# A minibinder against a Nostocales hydrogenase maturation protease

The starting design was an 82-residue minibinder that laid its first strand, its first helix and nearby loops against a largely helical surface of a hydrogenase maturation protease from Nostocales. Every structure and effect described here came from computational prediction, not measurement.

Target sequence: MSNVVAIGYGNDLRSDDGIGQRVAHALDFNNVKSLAVHQLTPELADTLASADLAIFIDACVASESTEVQVKPLSPEFSNVIAGHTADPRSLLALTQALYGYCPPAWWVIVPGENFAIGDRLSEFAETGVAIALEKITQIINQDYR

Starting binder sequence: GKRVRFDKDEKKRKLKLTIEENPKVPQSEEQRRELAANIAAQFVALGYEVEAELRDADGRPARVVLRMSLDPNGVLRSRTYQ

Predicted starting complex, target first:
């Protein structure tokens, strides 16, 4: 049985920026460790080093895309220096540098349309959460194309 | 075993970071120092005062190589050690 780590991240006090955390809270699989965090931090590298597969769930602004996107991730250090929150590619690169391994990874990006202060998702974002869960289920069952 | 340890004091917002030499991943000391600085800066941005240590695979104790923080004006302060 594969050990999957799912990390949903974003500011859940900023309405649709809470999509990642909402998806992470909704995942209920025996082989999936779900984490809902405000932001990615370097200490997650230890957790990633123990996983057979990683899934990162994030929100984006809907201005250019209204669809849930699923993208493969590769480790890649950013050229942006100290003081920035690591994106999932940088976190994977750190994991590989520290442990000699990082898992295969997917980036699930859900469009949101309301990022004002608030703890509720828009109706548009709620639809995206449902679609994201469906796609993540496909990834976990090794059916995603 | 773990090759990186994070020891946080959340009340004081202090982090002690220890990076152990990984025999399976060839890295120079310079590369490990760069990793320490990168990790430290990320935690400083989160409001921590950071002390980073390296532990070589030779059994000697970990040694401090970096201290990093923000001063009261929000300017990054960093000191390296040999």
């Amino acid at each position: 049985m594969s050990n999957v780590v799912a990390i949903g991240y974003g500011n859940d006090l900023r309405s649709d920026d809470g999509i990642g955390q909402r998806v992470a809270h909704a995942l209920d699989f025996n082989n999936v460790k779900s984490l809902a965090v405000h932001q990615l931090t370097p200490e997650l590298a230890d957790t990633l080093a123990s996983a057979d597969l990683a899934i990162f769930i994030d929100a984006c602004v809907a201005s250019e895309s209204t669809e849930v996107q699923v993208k493969p991730l590769s480790p890649e250090f950013s050229n942006v220096i100290a003081g920035h929150t690591a994106d999932p590619r940088s976190l994977l690169a750190l994991t590989q540098a520290l442990y000699g391994y990082c898992p295969p990874a997917w980036w699930v990006i859900v469009p949101g349309e309301n990022f004002a202060i608030g703890d509720r998702l828009s109706e548009f974002a709620e639809t995206g959460v449902a679609i994201a869960l469906e796609k993540i289920t496909q990834i976990i069952n090794q059916d995603y194309r | 075993g773990k090759r990186v340890r994070f020891d946080k004091d959340e009340k004081k917002r202090k982090l002690k970071l220890t990076i152990e030499e990984n025999p399976k991943v060839p890295q120079s000391e310079e590369q490990r120092r760069e990793l320490a600085a990168n990790i430290a800066a990320q935690f400083v941005a989160l409001g921590y005062e950071v002390e980073a240590e390296l532990r070589d695979a030779d059994g000697r104790p970990a040694r401090v190589v970096l201290r990093m923080s923000l001063d009261p004006n929000g300017v990054l302060r960093s000191r390296t050690y040999q």

The binder's F6, I39, Q42 and F43 gathered around target P42, while its K2 and K8 formed salt bridges with target D46 and E43, respectively. Alongside, binder V4, L35 and I39 covered a nonpolar patch made of target L94, A97 and L98.

Each candidate was made from the best design so far, called the incumbent, and compared with it. Below, residues belong to the binder unless assigned to the target.

## The periphery

The first candidate carried N22D, in a loop where the asparagine only grazed target L98 and Y99. It was predicted to bind more weakly than the starting design, and it could not be placed on the target with confidence. A negative charge may have been unwelcome beside these largely nonpolar side chains, though so faint a contact explained little.

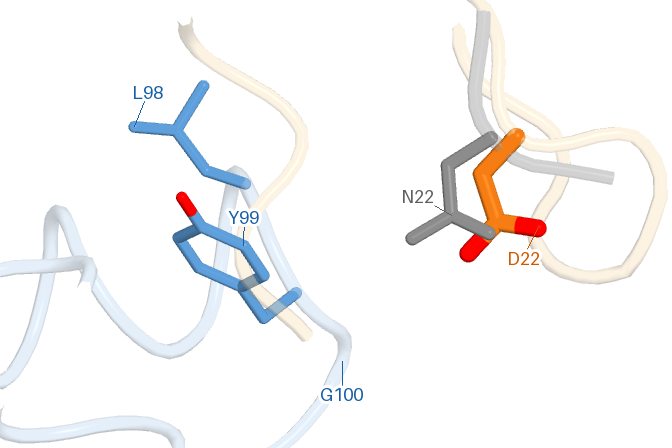
N22D laid onto the earlier pose, with the old side chain in gray, the new one in orange and target L98, Y99 and G100 in blue. In every panel, a dashed line is a polar contact in that particular model; only those that persist from model to model count as bonds in the text.

The replacement A62I enlarged a loop residue that had no steady contact with the target. Predicted binding was about the same, and the starting design stayed in place. The isoleucine found no lasting partner either, and elsewhere the salt bridge from K2 to target D46 disappeared without evident cost.

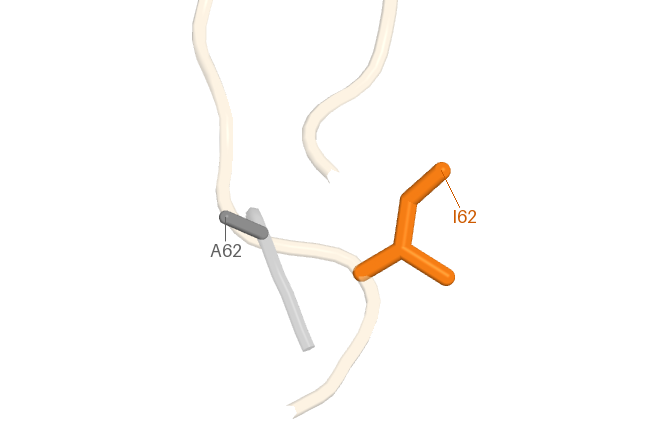
A62I, with no target residue near enough to be drawn.

## The first helix and first strand

In the first helix, L35 rested against target A97, and L35Q exchanged it for a polar residue of similar size. This candidate was expected to be a much weaker binder. No reliable pose emerged, plausibly because an amide is costly to strip of water against a nonpolar patch.

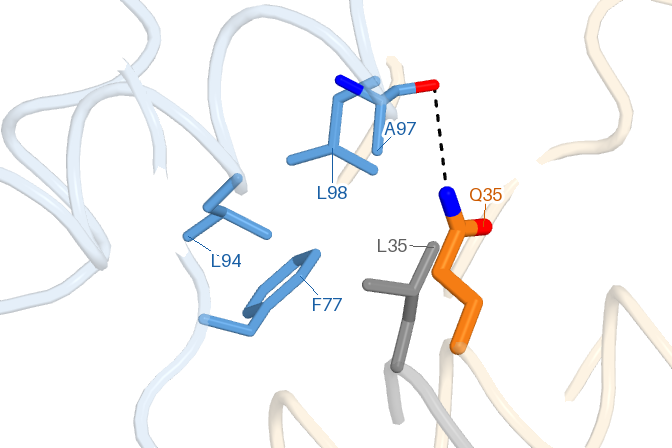
L35Q beside target F77, L94, A97 and L98.

Farther along that helix, A41N replaced an alanine that just brushed target G83. The candidate underperformed in silico, and its placement was uncertain. There may have been too little room for a larger polar group so near the target's loop.

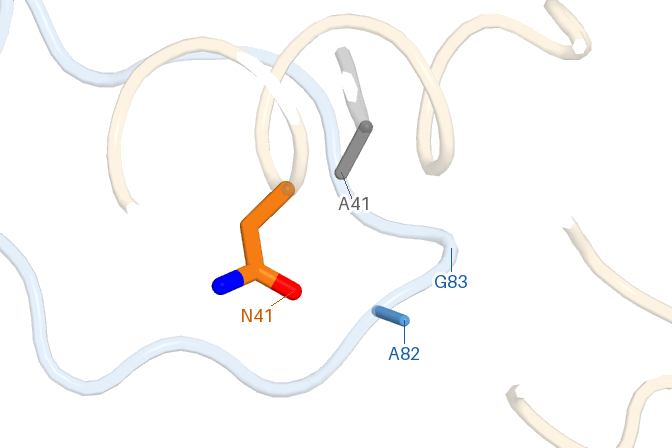
A41N with target A82 and G83.

On the first strand, F6L substituted a branched side chain for the ring that lay against target P42 and E43. Predicted binding was weaker, with no dependable arrangement of the complex. Since leucine is also hydrophobic, the size or flat face of the ring probably mattered.

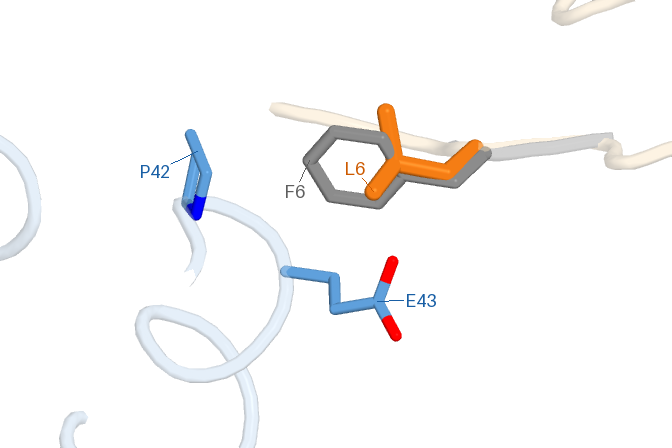
F6L superimposed on the earlier pose, near target P42 and E43.

One candidate combined K8M, at the strand lysine paired with target E43, and L35F, at the helix leucine touching target A97. The result was a large predicted loss, and no convincing pose was found. Removal of the salt bridge, crowding by the new ring or both could have been responsible.

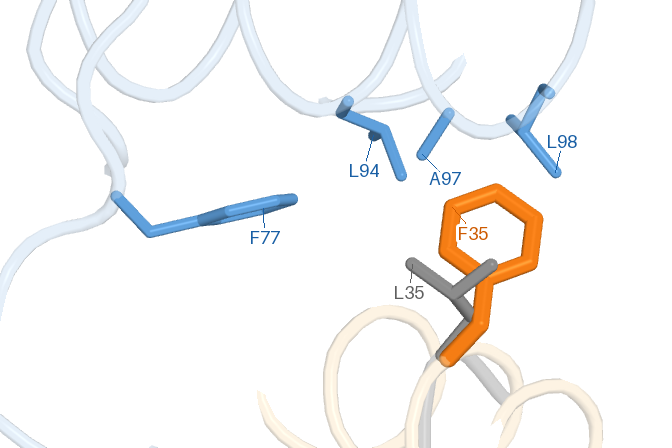
L35F laid onto the earlier pose, with target F77, L94, A97 and L98.

The replacement I39D put a carboxylate where the helix isoleucine had spanned target P42 and L94. It was predicted to bind more weakly, and its position on the target was unresolved. A short, charged side chain was presumably a poor link between these nonpolar residues.

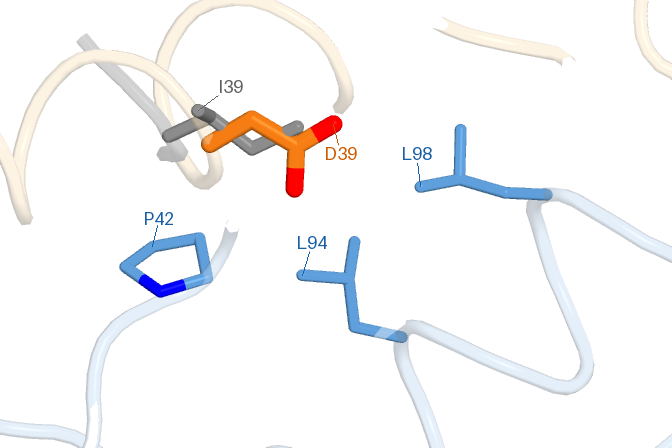
I39D overlaid on the earlier pose, among target P42, L94 and L98.

Its neighbour N38 had no steady target contact, and N38F gave that position an aromatic ring. This candidate outperformed the starting design in silico and became the incumbent. F38 lay against target F77, S90 and L94, and L35 also reached target F77. The newly buried nonpolar surface apparently outweighed the loss of the K2 salt bridge and of the contact between V25 and target G100.

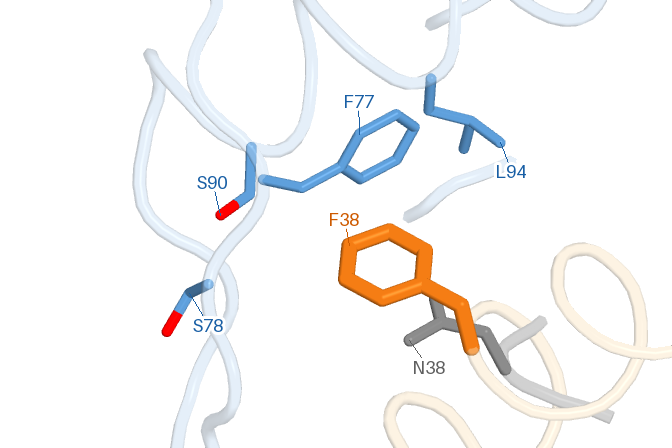
N38F with target F77, S78, S90 and L94.

Next, F43Y added a hydroxyl to the helix ring that sat against target P42 and E43. Predicted binding was stronger, and Y43 was carried forward with F38. The tyrosine preserved the packing and formed a hydrogen bond to target E43, although F38 no longer met target S90. The likely benefit was a polar link acquired without giving up the ring.

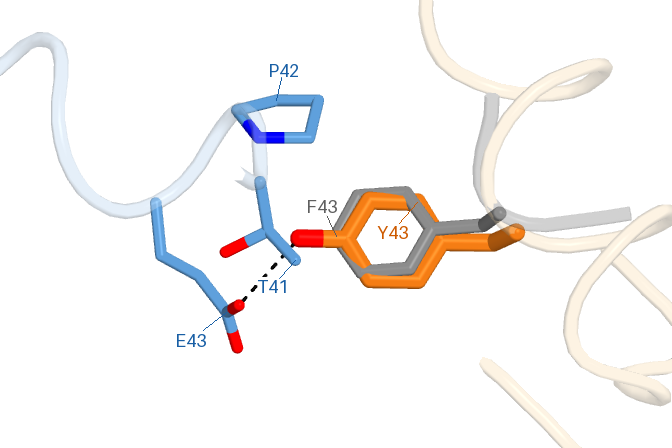
F43Y beside target T41, P42 and E43.

## The strand, the loop and the target's helices

Three replacements arrived together in F6W, K8N and Q27N. On the strand, F6 had touched target P42 and E43, and K8 had paired with the same glutamate. In the loop, Q27 had donated a hydrogen bond to the backbone of target A97. The candidate was predicted to bind more tightly, and all three passed into the incumbent.

W6 kept the old ring's contacts, extended to target D46 and L98, and hydrogen-bonded to target Y99. N8 held target E43 through a hydrogen bond, and N27 maintained the backbone link. Elsewhere the K2 salt bridge returned, V4 reached target Y99 and I19 met target L98, while R3 lost its hold on target L98 and Y99. A broad indole with a hydrogen-bond donor seemed well suited to this mixed surface, but no single replacement could be credited.

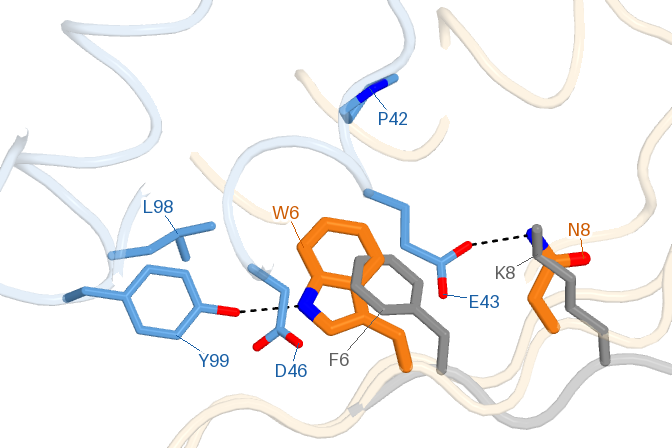
F6W and K8N, with the old binder laid onto the new pose, near target P42, E43, D46, L98 and Y99.

The pair N27S and I39E altered both the loop residue bonded to the backbone of target A97 and the helix residue now lying against target P42, L94 and L98. Predicted binding was far weaker, and the complex had no trustworthy pose. An acid at position 39 was a reasonable suspect, given I39D, but the shorter serine might also have failed to reach the backbone.

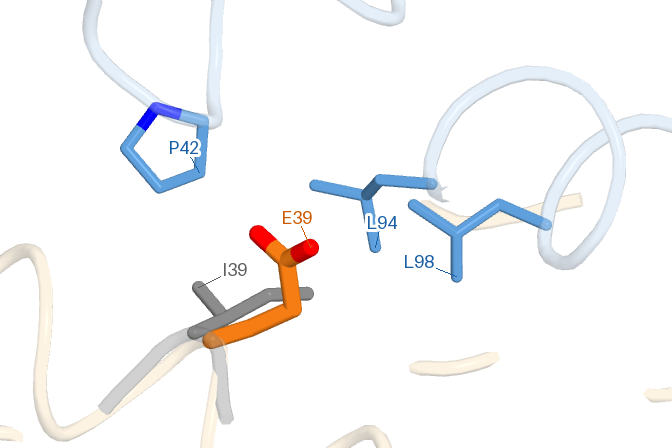
I39E placed on the earlier pose, with target P42, L94 and L98.

Near the start of the strand, V4D changed a valine that nestled against target L98 and Y99. This candidate underperformed by a wide margin in silico and could not be positioned reliably. Aspartate probably removed useful nonpolar contact while bringing a charge into a partly sheltered site.

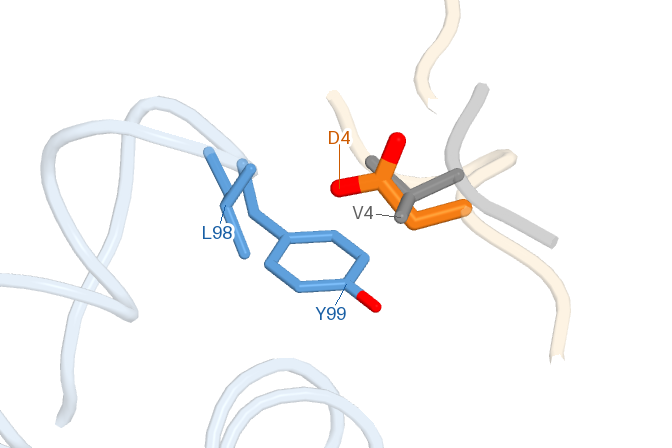
V4D laid onto the earlier pose, beside target L98 and Y99.

Another candidate combined W6F, N27A and Y43F. W6 had been hydrogen-bonded to target Y99, N27 to the backbone of target A97, and Y43, in this incumbent, to the backbone of target E43. A much weaker binder was expected, and no clear pose was obtained. Each replacement deleted a hydrogen-bonding group, which suggested that these links mattered collectively, although the smaller ring at position 6 could also have contributed.

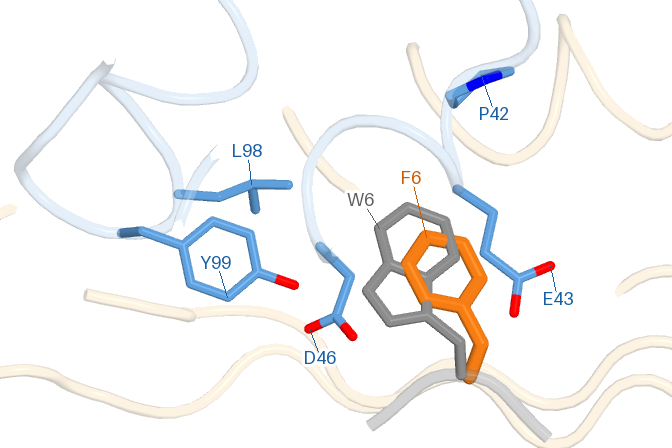
W6F superimposed on the earlier pose, with target P42, E43, D46, L98 and Y99.

The replacements W6N and F38G were also tested together. W6 had stretched from target P42, E43 and D46 across to target L98 and Y99, while F38 had contacted target F77, G83, T85 and L94. The predicted loss was large and left the binding arrangement in doubt. Both changes removed aromatic surface, and glycine may have loosened the helix, but their effects could not be separated.

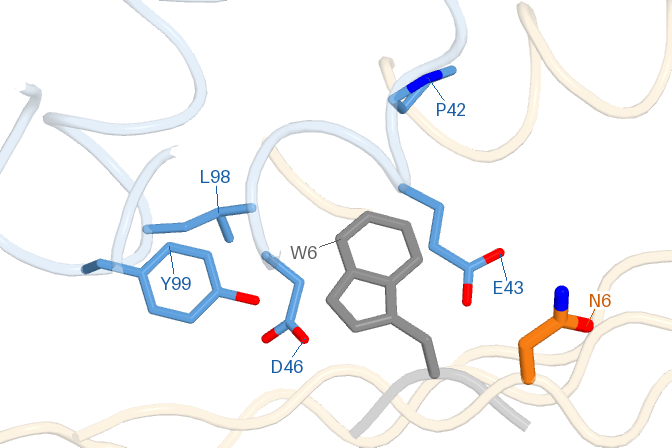
W6N overlaid on the earlier pose, among target P42, E43, D46, L98 and Y99.

On its own, N8A removed the strand amide that was hydrogen-bonded to target E43. The candidate was predicted to bind much more weakly. Alanine made no steady contact, V4 parted from target Y99, and W6 lost both its packing against target L98 and its bond to target Y99. A new hydrogen bond from Y43 to target E43 did not compensate. N8 thus appeared to help seat the strand as a whole.

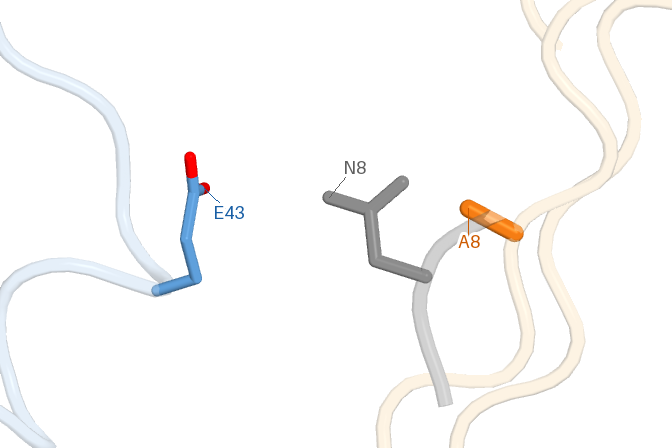
N8A with target E43.

## The helix and the target's loops

The replacement Q42Y changed a helix glutamine that lay against target P42, H84 and T85, hydrogen-bonding to both the backbone and the side chain of that threonine. Predicted binding was weaker, so the incumbent stood. The tyrosine bonded to target Q39 and leaned on target T41 and P42, giving up target H84 and T85. The bulky ring probably fitted beside that loop less well than an amide.

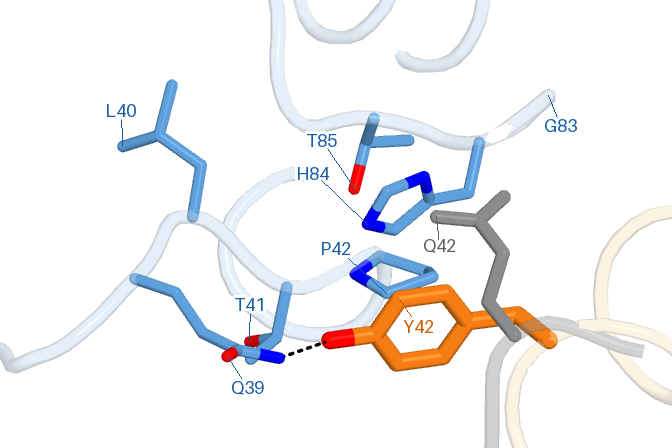
Q42Y amid target Q39, L40, T41, P42, G83, H84 and T85.

The same glutamine was shortened by Q42N in a candidate that also carried F38Y, at the ring touching target F77, G83, T85 and L94. The pair brought a predicted gain and entered the incumbent. Y38 rested on target F77 and L94, N42 touched target P42 and T85 without the former hydrogen bonds, and Y43 gained contact with target T41. With both replaced residues making sparser contacts, these did not readily explain the result.

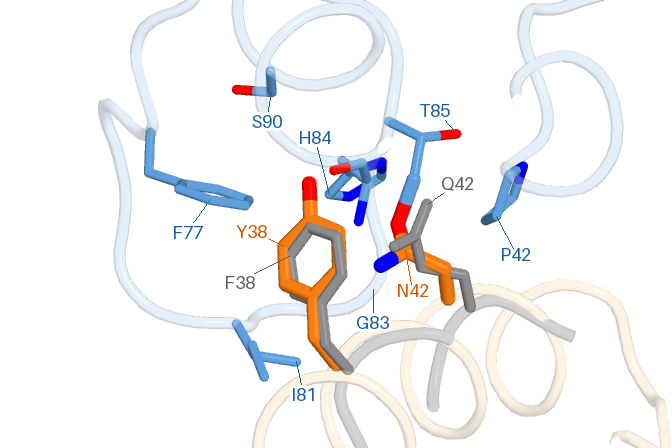
F38Y and Q42N with target P42, F77, I81, G83, H84, T85 and S90.

The reversal N42Q restored glutamine where asparagine had touched target P42 and T85. Predicted binding was essentially unchanged, and N42 was retained. The glutamine contacted only target P42, and Y43 withdrew from target T41. Because either amide served about equally alongside Y38, the preceding gain most likely came from F38Y.

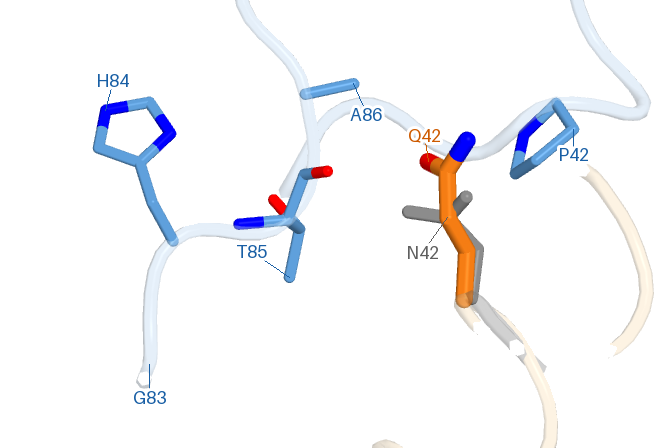
N42Q near target P42, G83, H84, T85 and A86.

## The interface as a whole

The best design overall was the candidate that introduced F38Y and Q42N. It differed from the start by F6W, K8N, Q27N, N38Y, Q42N and F43Y, had a confidently modelled interface, and was predicted to bind far more tightly than the starting design.

Final binder sequence: GKRVRWDNDEKKRKLKLTIEENPKVPNSEEQRRELAAYIAANYVALGYEVEAELRDADGRPARVVLRMSLDPNGVLRSRTYQ

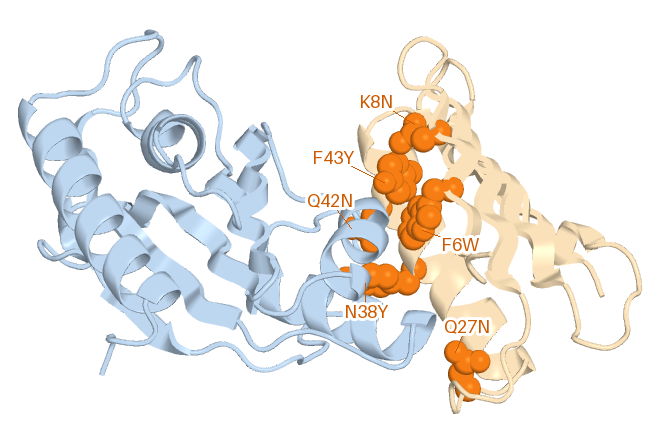
The whole final complex, with the target in pale blue, the binder in pale orange and the side chains that differ from the start as orange spheres.

The predictions favored a nonpolar core over target P42, L94, A97 and L98, supplied by binder V4, L35 and I39, with aromatic residues around it. Position 38 benefited from a ring against target F77 and L94, apparently tyrosine more than phenylalanine. Position 43 preferred a tyrosine that could both cover target P42 and bond to target E43. At position 6, the best designs had tryptophan reaching across to target Y99, though its contribution was never isolated.

Among the polar positions, the predictions favored amides: N8 bonded to target E43, N27 bonded to the backbone of target A97, and either asparagine or glutamine at position 42. The evidence was strong for keeping a hydrogen-bonding group at position 8, whereas position 27 was only ever changed alongside others.

The predictions argued against acidic residues at positions 4, 22 and 39, glutamine at 35, leucine in place of the ring at 6, alanine at 8, asparagine at 41 and tyrosine at 42. Overall, they favored a binder that kept charge off the target's nonpolar patch and offered hydrogen-bond donors along its edge.